# Designing a minibinder against a VapC toxin

This site on a bacterial VapC family toxin, from a type II toxin-antitoxin system, poses a problem of mixed chemistry. Its helices and loops present aromatic rings and prolines alongside charged side chains and exposed backbone groups. A binder has to cover the nonpolar surfaces without stranding the polar atoms between them. All structures and outcomes described here are computed predictions, and none has been measured.

Target sequence: MPSKNHASALVLDGSVAVAWCFSDEADQYADRIAGAFPSLQAVVPAIWHLEVANALLMGERRKRSLPADTAQWLAYLRSLPVIVECDSVMS

Starting binder sequence: NPNLPIKMTVLKISKNYINVFFLAEGEGFTISANALLKKEGDKYVYKAWATYEDSDGTRIIKHYETFTAKSLKEIKKQARKLMKEFIKEILQ

Backbone model:
């Protein structure tokens, strides 16, 4: 019944990571995903890191975040044990 | 290069999770360590992992056990020790 006993592949889009990066966005799903690392088998699209970088830069332009915050979040995202699907660009 | 500079950052991931994040960058590679923590009662519970990644696409991930700690300060000290040990293992 509970799937926590198996490492299940889960596809994440950029919106999950964006929800982590902006403190004024409550998202129970994103919270559960954050707590499931490092054992979660997370699969992300090839453009995932670029998608999130674009969202963070838009946040800077709208004064929701600082450039230093963007750099920190991008380094953190690179450190996550994710599997990048479709390797033509990212692998 | 066991003397690689290590940068530490504390990230609030969500309302419930804080991540103590360590980063060391060398020529053509990155080494990181994470301690993902949540407060449970009077103590913190945290999970730790360390990652090596280079420009050739090699990734090595080392998982550590779940730990408890009384304070964020204690977590920072332990996770820094794990990061330093991992750097020595990977770069020796």
């Amino acid at each position: 019944m509970p799937s926590k006993n198996h490492a299940s592949a889960l596809v994440l889009d950029g919106s999950v990571a964006v929800a982590w990066c902006f403190s004024d966005e409550a998202d129970q799903y994103a919270d559960r995903i954050a707590g499931a690392f490092p054992s979660l088998q997370a699969v992300v699209p090839a453009i995932w890191h670029l998608e999130v970088a674009n969202a963070l830069l838009m946040g800077e332009r709208r004064k929701r975040s600082l450039p230093a915050d963007t750099a920190q979040w991008l380094a953190y995202l690179r450190s996550l044990p994710v599997i990048v699907e479709c390797d033509s660009v990212m692998s | 290069n066991p003397n690689l500079p290590i940068k530490m950052t504390v990230l609030k991931i969500s309302k419930n999770y804080i991540n103590v994040f360590f980063l060391a960058e060398g020529e053509g590679f990155t080494i990181s360590a994470n301690a993902l923590l949540k407060k449970e009662g009077d103590k913190y519970v945290y999970k730790a992992w360390a990652t090596y990644e280079d420009s050739d696409g090699t990734r090595i991930i080392k998982h550590y056990e779940t730990f408890t700690a009384k304070s964020l300060k204690e977590i920072k000290k332990q996770a820094r020790k794990l990061m330093k040990e991992f750097i020595k293992e990977i770069l020796q």

The 92-residue binder meets the target with five strands and a loop. Strands 1 and 2 lie against the target helix bearing Q72, W73 and Y76, and the loop between them reaches target D31. Strands 3 to 5 face target G35 to P38 and R78 to P81. Each design is made from, and compared with, the best one so far, called the reference. All mutations are in the binder.

## 1. F21Y

F21Y, on strand 2, is expected to make little difference. Phenylalanine rests against target A75, Y76 and S79. Tyrosine keeps A75 and S79 but loses Y76, while binder N16 gains a backbone hydrogen bond with target D31. The added hydroxyl appears tolerated without benefit, and the starting design remains the reference.

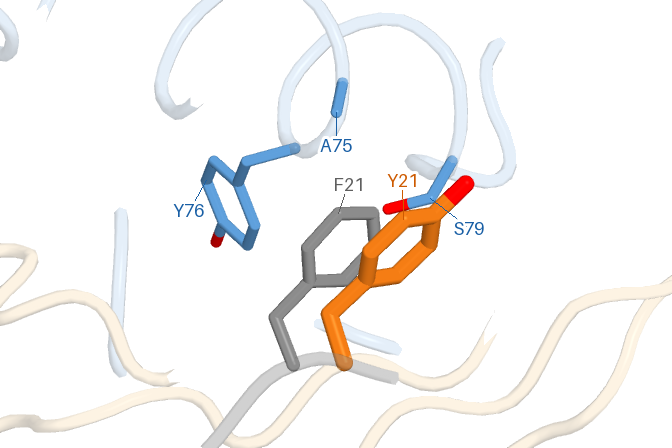
F21Y beside target A75, Y76 and S79, with the old side chain in gray, the new one in orange and target residues in blue. Dashes in these pictures mark polar contacts in a single prediction; some don't hold up in repeat predictions, and the text doesn't count them.

## 2. L11T and N34Y

Together, L11T and N34Y are expected to hurt badly. In the reference, L11 on strand 1 lies against target W73 and Y76, and N34 on strand 3 hydrogen-bonds to target S79. The variant cannot be placed reliably on the target. Threonine may cover the rings poorly, or tyrosine may be too bulky, but this pair cannot separate those possibilities.

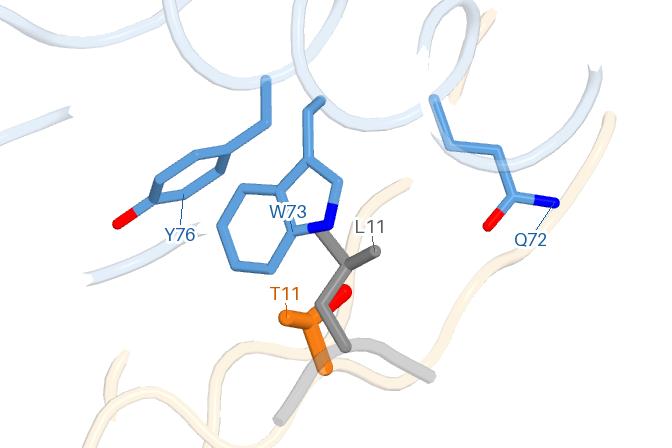
L11T with target Q72, W73 and Y76.

## 3. N34L

N34L alone is expected to hurt severely, leaving no dependable model of the complex. Leucine is close to asparagine in size but cannot reproduce its hydrogen bond to target S79. This suggests that the position needs a compact polar group to partner the serine, and N34 stays.

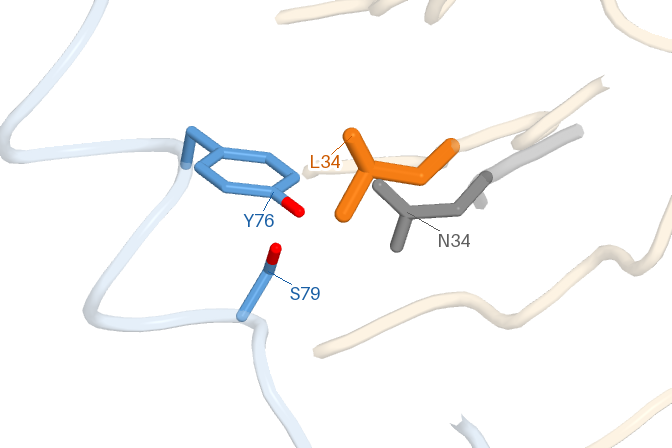
N34L near target Y76 and S79.

## 4. W49V

On strand 4, W49V is expected to hurt. Tryptophan spans target F37, P38 and P81 and donates a hydrogen bond to the S79 backbone, whereas valine reaches only the prolines. Binder L36 picks up target F37, but binder K47 loses its bonds to the target backbone and binder F21 loses target S79. The indole's combination of breadth and a donor probably explains its advantage.

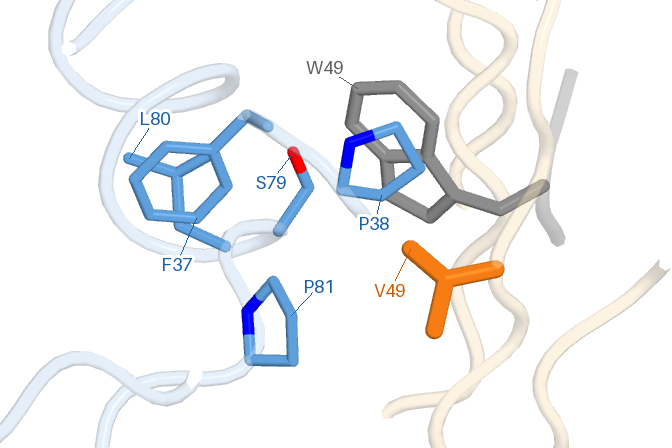
W49V among target F37, P38, S79, L80 and P81.

## 5. E53W

E53W, further along strand 4, is expected to help. Glutamate only grazes target R78, while tryptophan settles against both R78 and S79. Binder L23 and T51 also gain contact with target A75 and S79, respectively. A broad ring seems to use this surface better than a loosely engaged opposite charge does. This design becomes the reference.

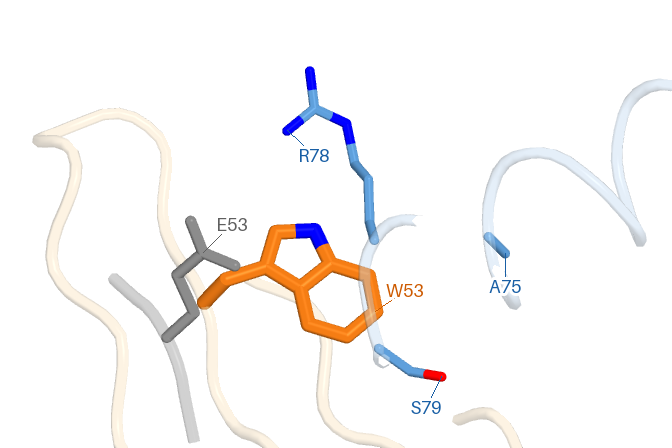
E53W with target A75, R78 and S79.

## 6. N19L and W53L

Combining N19L with W53L is expected to hurt greatly. On strand 2, L19 makes fuller contact with target Y76 than asparagine does, but binder L53 loses target S79 and scarcely reaches R78. Other contacts rearrange, including the loss of binder L11 from target Y76. Removing the large ring is a plausible cause, although N19L may contribute. Neither mutation is kept.

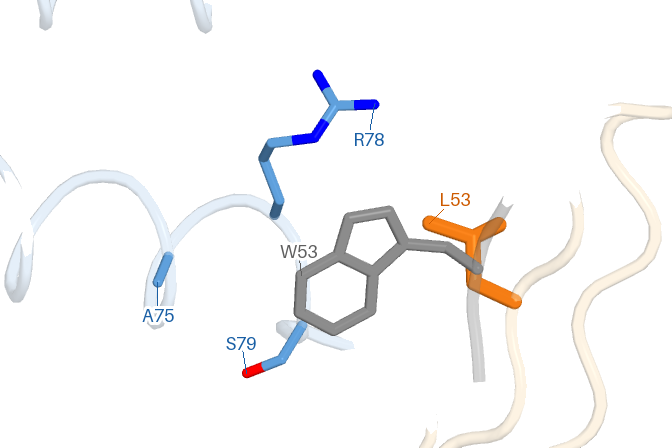
W53L beside target A75, R78 and S79.

## 7. Y17A and L36Y

The pair Y17A and L36Y is expected to hurt. In the binder loop, Y17 covers target D31 and G35, while alanine just brushes D31. The new Y36 on strand 3 hydrogen-bonds to target D31 and meets A34 and G35, yet binder I13 loses target W20 and binder N16 loses its bond to D31. The relocated tyrosine apparently fails to repay those losses.

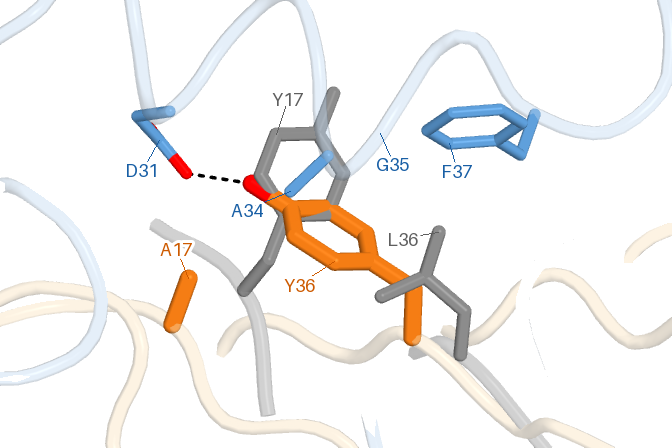
L36Y and Y17A with target D31, A34, G35 and F37.

## 8. F21Y and W49V

A design carrying both F21Y and W49V is expected to hurt binding substantially. Binder Y21 now hydrogen-bonds to the backbone of target Q72 and Y76. However, binder V49 gives up target F37, L80 and the bond to S79, and binder T51 also loses S79. The earlier single mutations point to W49V as the likelier cause, though they were tested in a different background.

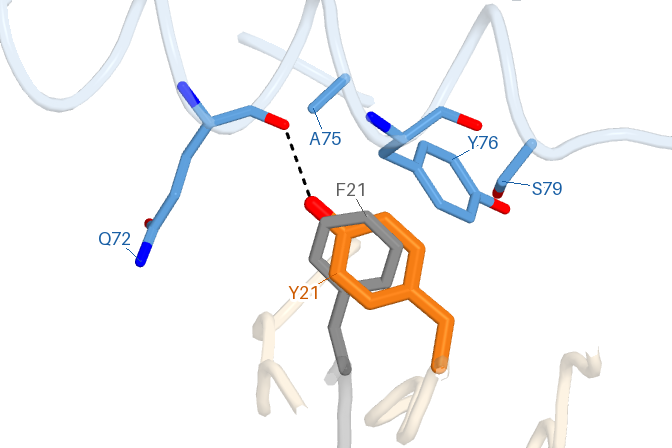
F21Y with target Q72, A75, Y76 and S79.

## 9. T51S

T51S is expected neither to help nor to hurt. Threonine on strand 4 touches target S79 and hydrogen-bonds to its backbone, while serine makes only marginal contact. That interaction therefore seems to contribute little, a reminder that a modelled hydrogen bond can be dispensable. The reference keeps T51.

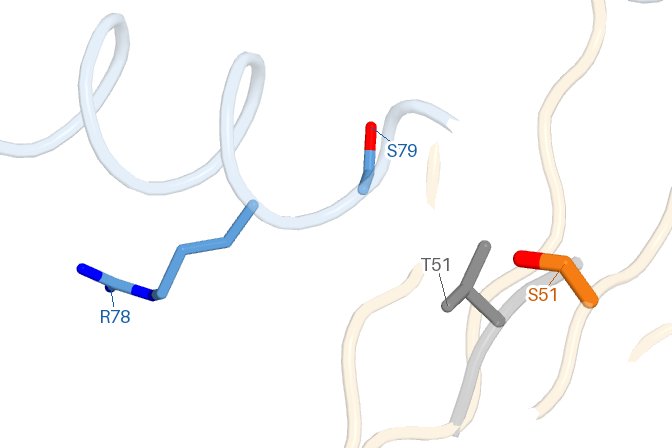
T51S near target R78 and S79.

## 10. K47W

Little change is expected from K47W on strand 4. Lysine touches target P38 and bonds to the backbone of G35 and F37. Tryptophan trades those bonds for nonpolar contact across target F37, P38 and P81, while binder W49 loses F37 and P38. The two indoles may be competing for one surface, and the mutation is not carried forward.

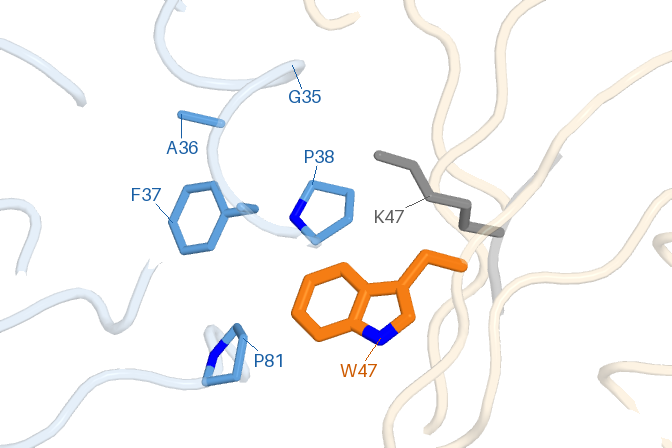
K47W among target G35, A36, F37, P38 and P81.

## 11. W49V and I61Y

W49V paired with I61Y is expected to hurt severely. In the reference, binder W49 bridges the target loops containing P38 and P81, and I61 on strand 5 also leans on P81. The variant has no reliable bound arrangement, so its contacts cannot be read. A nearby tyrosine evidently does not stand in for the missing tryptophan.

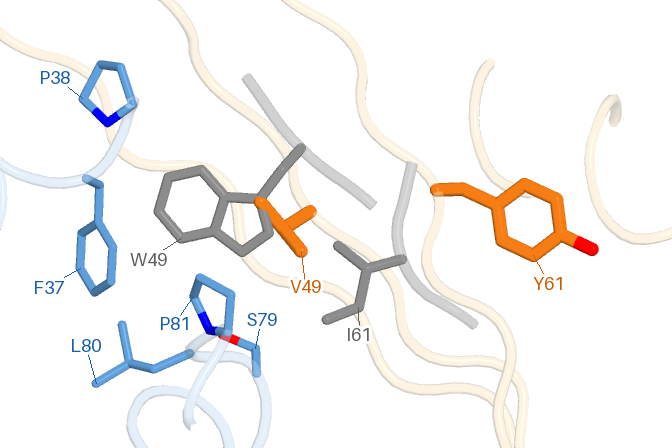
W49V and I61Y with target F37, P38, S79, L80 and P81.

## 12. I13R and N16I

I13R and N16I together are expected to help. On strand 1, I13 contacts target W20, W73 and Y76, whereas arginine finds no lasting partner. Neighboring binder K12 instead meets target W73 and bonds to the W20 backbone. In the loop, I16 lies against target D31 and R32, and the hydrogen bonds from binder N16 and S14 to D31 disappear.

Covering the carbon portions of these charged side chains may be worth more than hydrogen bonds that compete with water, but neither mutation is tested alone. Both enter the new reference.

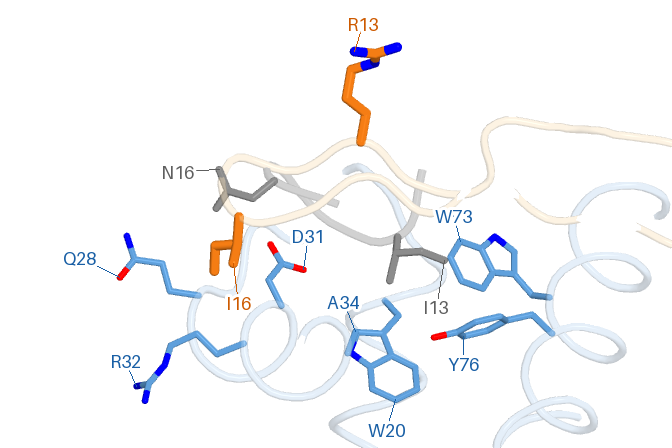
N16I and I13R with target W20, Q28, D31, R32, A34, W73 and Y76.

## 13. L11G and I61M

L11G with I61M is expected to hurt badly. Leucine covers target Q72, W73 and Y76, while glycine retains only a trace of contact with Q72. Binder M61 adds target P38 to P81, but the whole binder shifts, and its K12 loses target W20 and W73. Glycine removes a nonpolar side chain and generally destabilizes strands, making it the more likely, though unproven, cause.

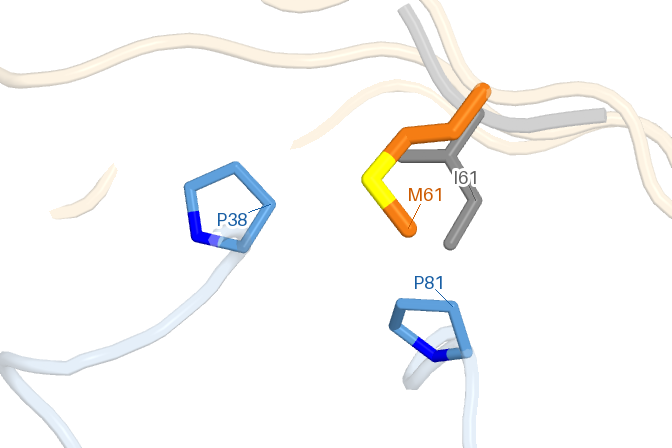
I61M near target P38 and P81, with the old binder superimposed on the new pose.

## 14. M8E

M8E, on strand 1, is expected to hurt. Neither side chain makes sustained contact with the target, so direct contacts do not explain the result. Elsewhere, binder R13 engages target W73 and Y76, binder K12 lets go of W20 and W73, and binder I16 loses target D31. An indirect effect on how the strand sits is possible.

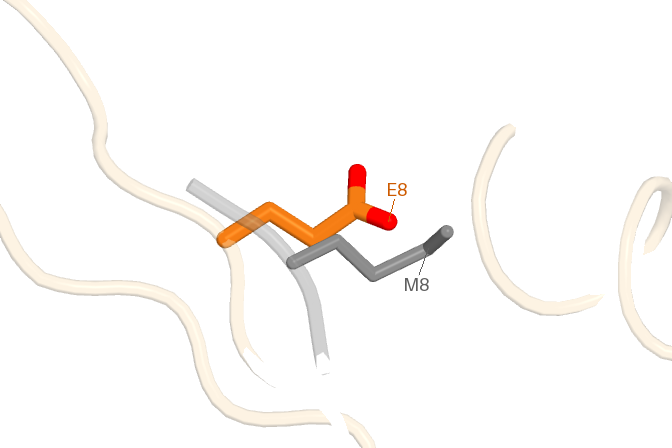
M8E, with no target residue close enough to be drawn.

## 15. S32L and W49Q

Introducing S32L and W49Q is expected to hurt greatly, and no trustworthy complex emerges. In the reference, S32 on strand 3 only skims target S79, while binder W49 covers target F37, P38, L80 and P81. Glutamine can donate a hydrogen bond but lacks the indole's nonpolar face. Crowding by the new leucine could also contribute.

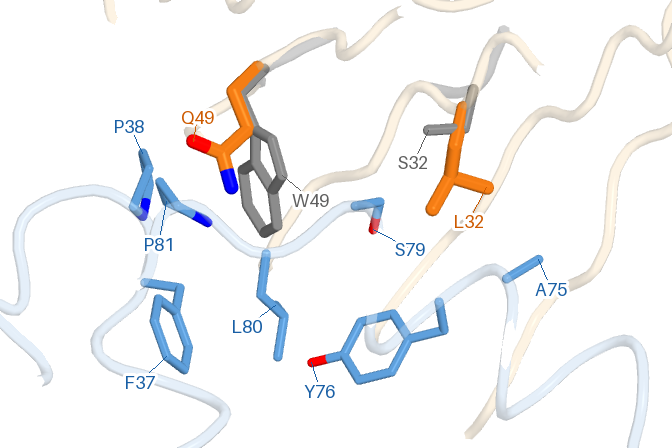
W49Q and S32L, superimposed on the earlier design's pose, with target F37, P38, A75, Y76, S79, L80 and P81.

## 16. K47M and W49F

K47M and W49F are jointly expected to hurt severely. Both original residues touch target P38, and the variant cannot be positioned with confidence. Phenylalanine is aromatic but smaller than tryptophan, and cannot donate to the target S79 backbone. Aromatic character alone may therefore be insufficient, although the effect of K47M is not separated out.

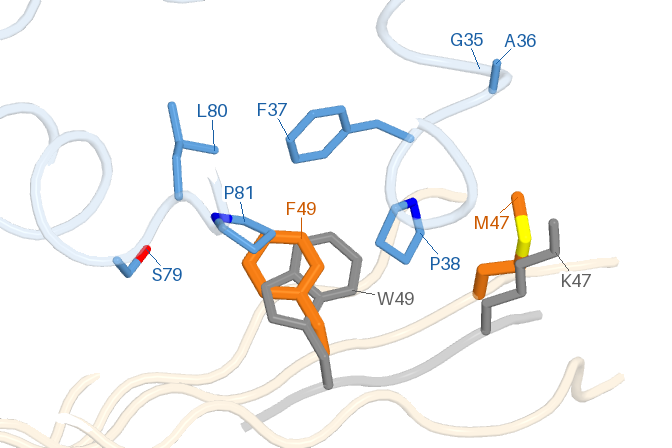
W49F and K47M with target G35 to P38 and S79 to P81.

## 17. R59W and H63I

On strand 5, R59W and H63I are expected to help. Arginine hydrogen-bonds to the backbone of target R78 and L80. Tryptophan keeps the R78 bond and lays its ring against L80 and P81. Binder I63 retains histidine's contact with target P38 but not P81. An indole again seems suited to exposed backbone beside nonpolar side chains, though the gain belongs to the pair. This design becomes the reference.

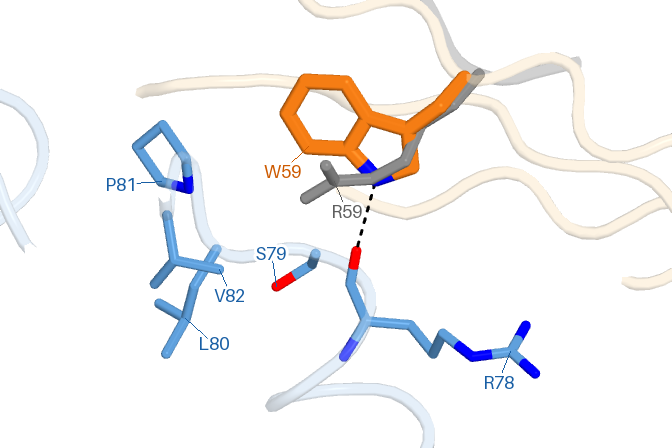
R59W beside target R78, S79, L80, P81 and V82.

## 18. K47I and I61V

The combination of K47I and I61V is expected to hurt. Binder I47 still meets target P38, but the shorter V61 hardly reaches target P81, and binder N34 loses its bond to target S79. A new salt bridge between binder K12 and target D31 does not offset the change. Thinner coverage of P81 may contribute, and neither mutation is kept.

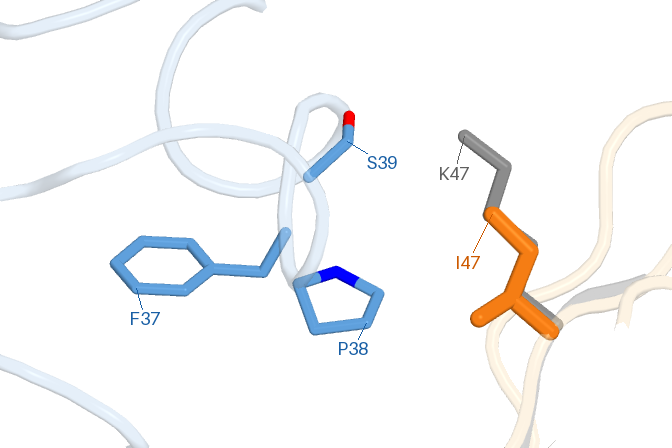
K47I near target F37, P38 and S39.

## The resulting binder

Design 17 is the best overall. It carries I13R, N16I, E53W, R59W and H63I, which together are expected to help greatly relative to the start, and its interface is predicted with confidence.

Final binder sequence: NPNLPIKMTVLKRSKIYINVFFLAEGEGFTISANALLKKEGDKYVYKAWATYWDSDGTWIIKIYETFTAKSLKEIKKQARKLMKEFIKEILQ

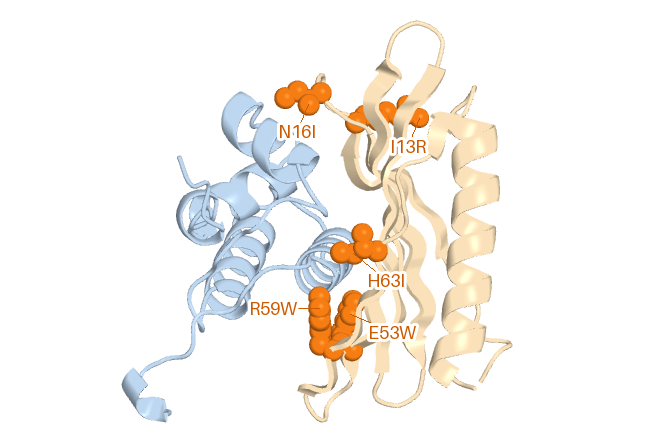
The whole final complex, with the target in pale blue, the binder in pale orange and side chains that differ from the start as orange spheres.

## What this target wants

The predictions favor broad aromatic side chains along target R78 to P81. Binder W49 is central, covering both target loops while bonding to the S79 backbone, and every design that replaces it fares worse. Binder W53, against target A75, R78 and S79, is the only improvement traced to a single mutation. Binder W59, favored together with I63, repeats the pairing of ring contact and backbone hydrogen bond.

Around these rings, the models favor a compact polar residue at binder position 34 to partner target S79. Less directly, paired mutations support binder L11 against target W73 and Y76, binder I61 against target P81, and binder Y17 over target D31 and G35. A nonpolar I16 in the binder loop is favored in company with R13. Binder positions 21, 47 and 51 tolerate tyrosine, tryptophan and serine, respectively, without gain.

The changes to avoid, on these predictions, are shrinking binder W49, making N34 nonpolar and, with less certainty, trimming L11, Y17, W53 or I61. Positions away from the interface also need care, since even M8E is expected to hurt.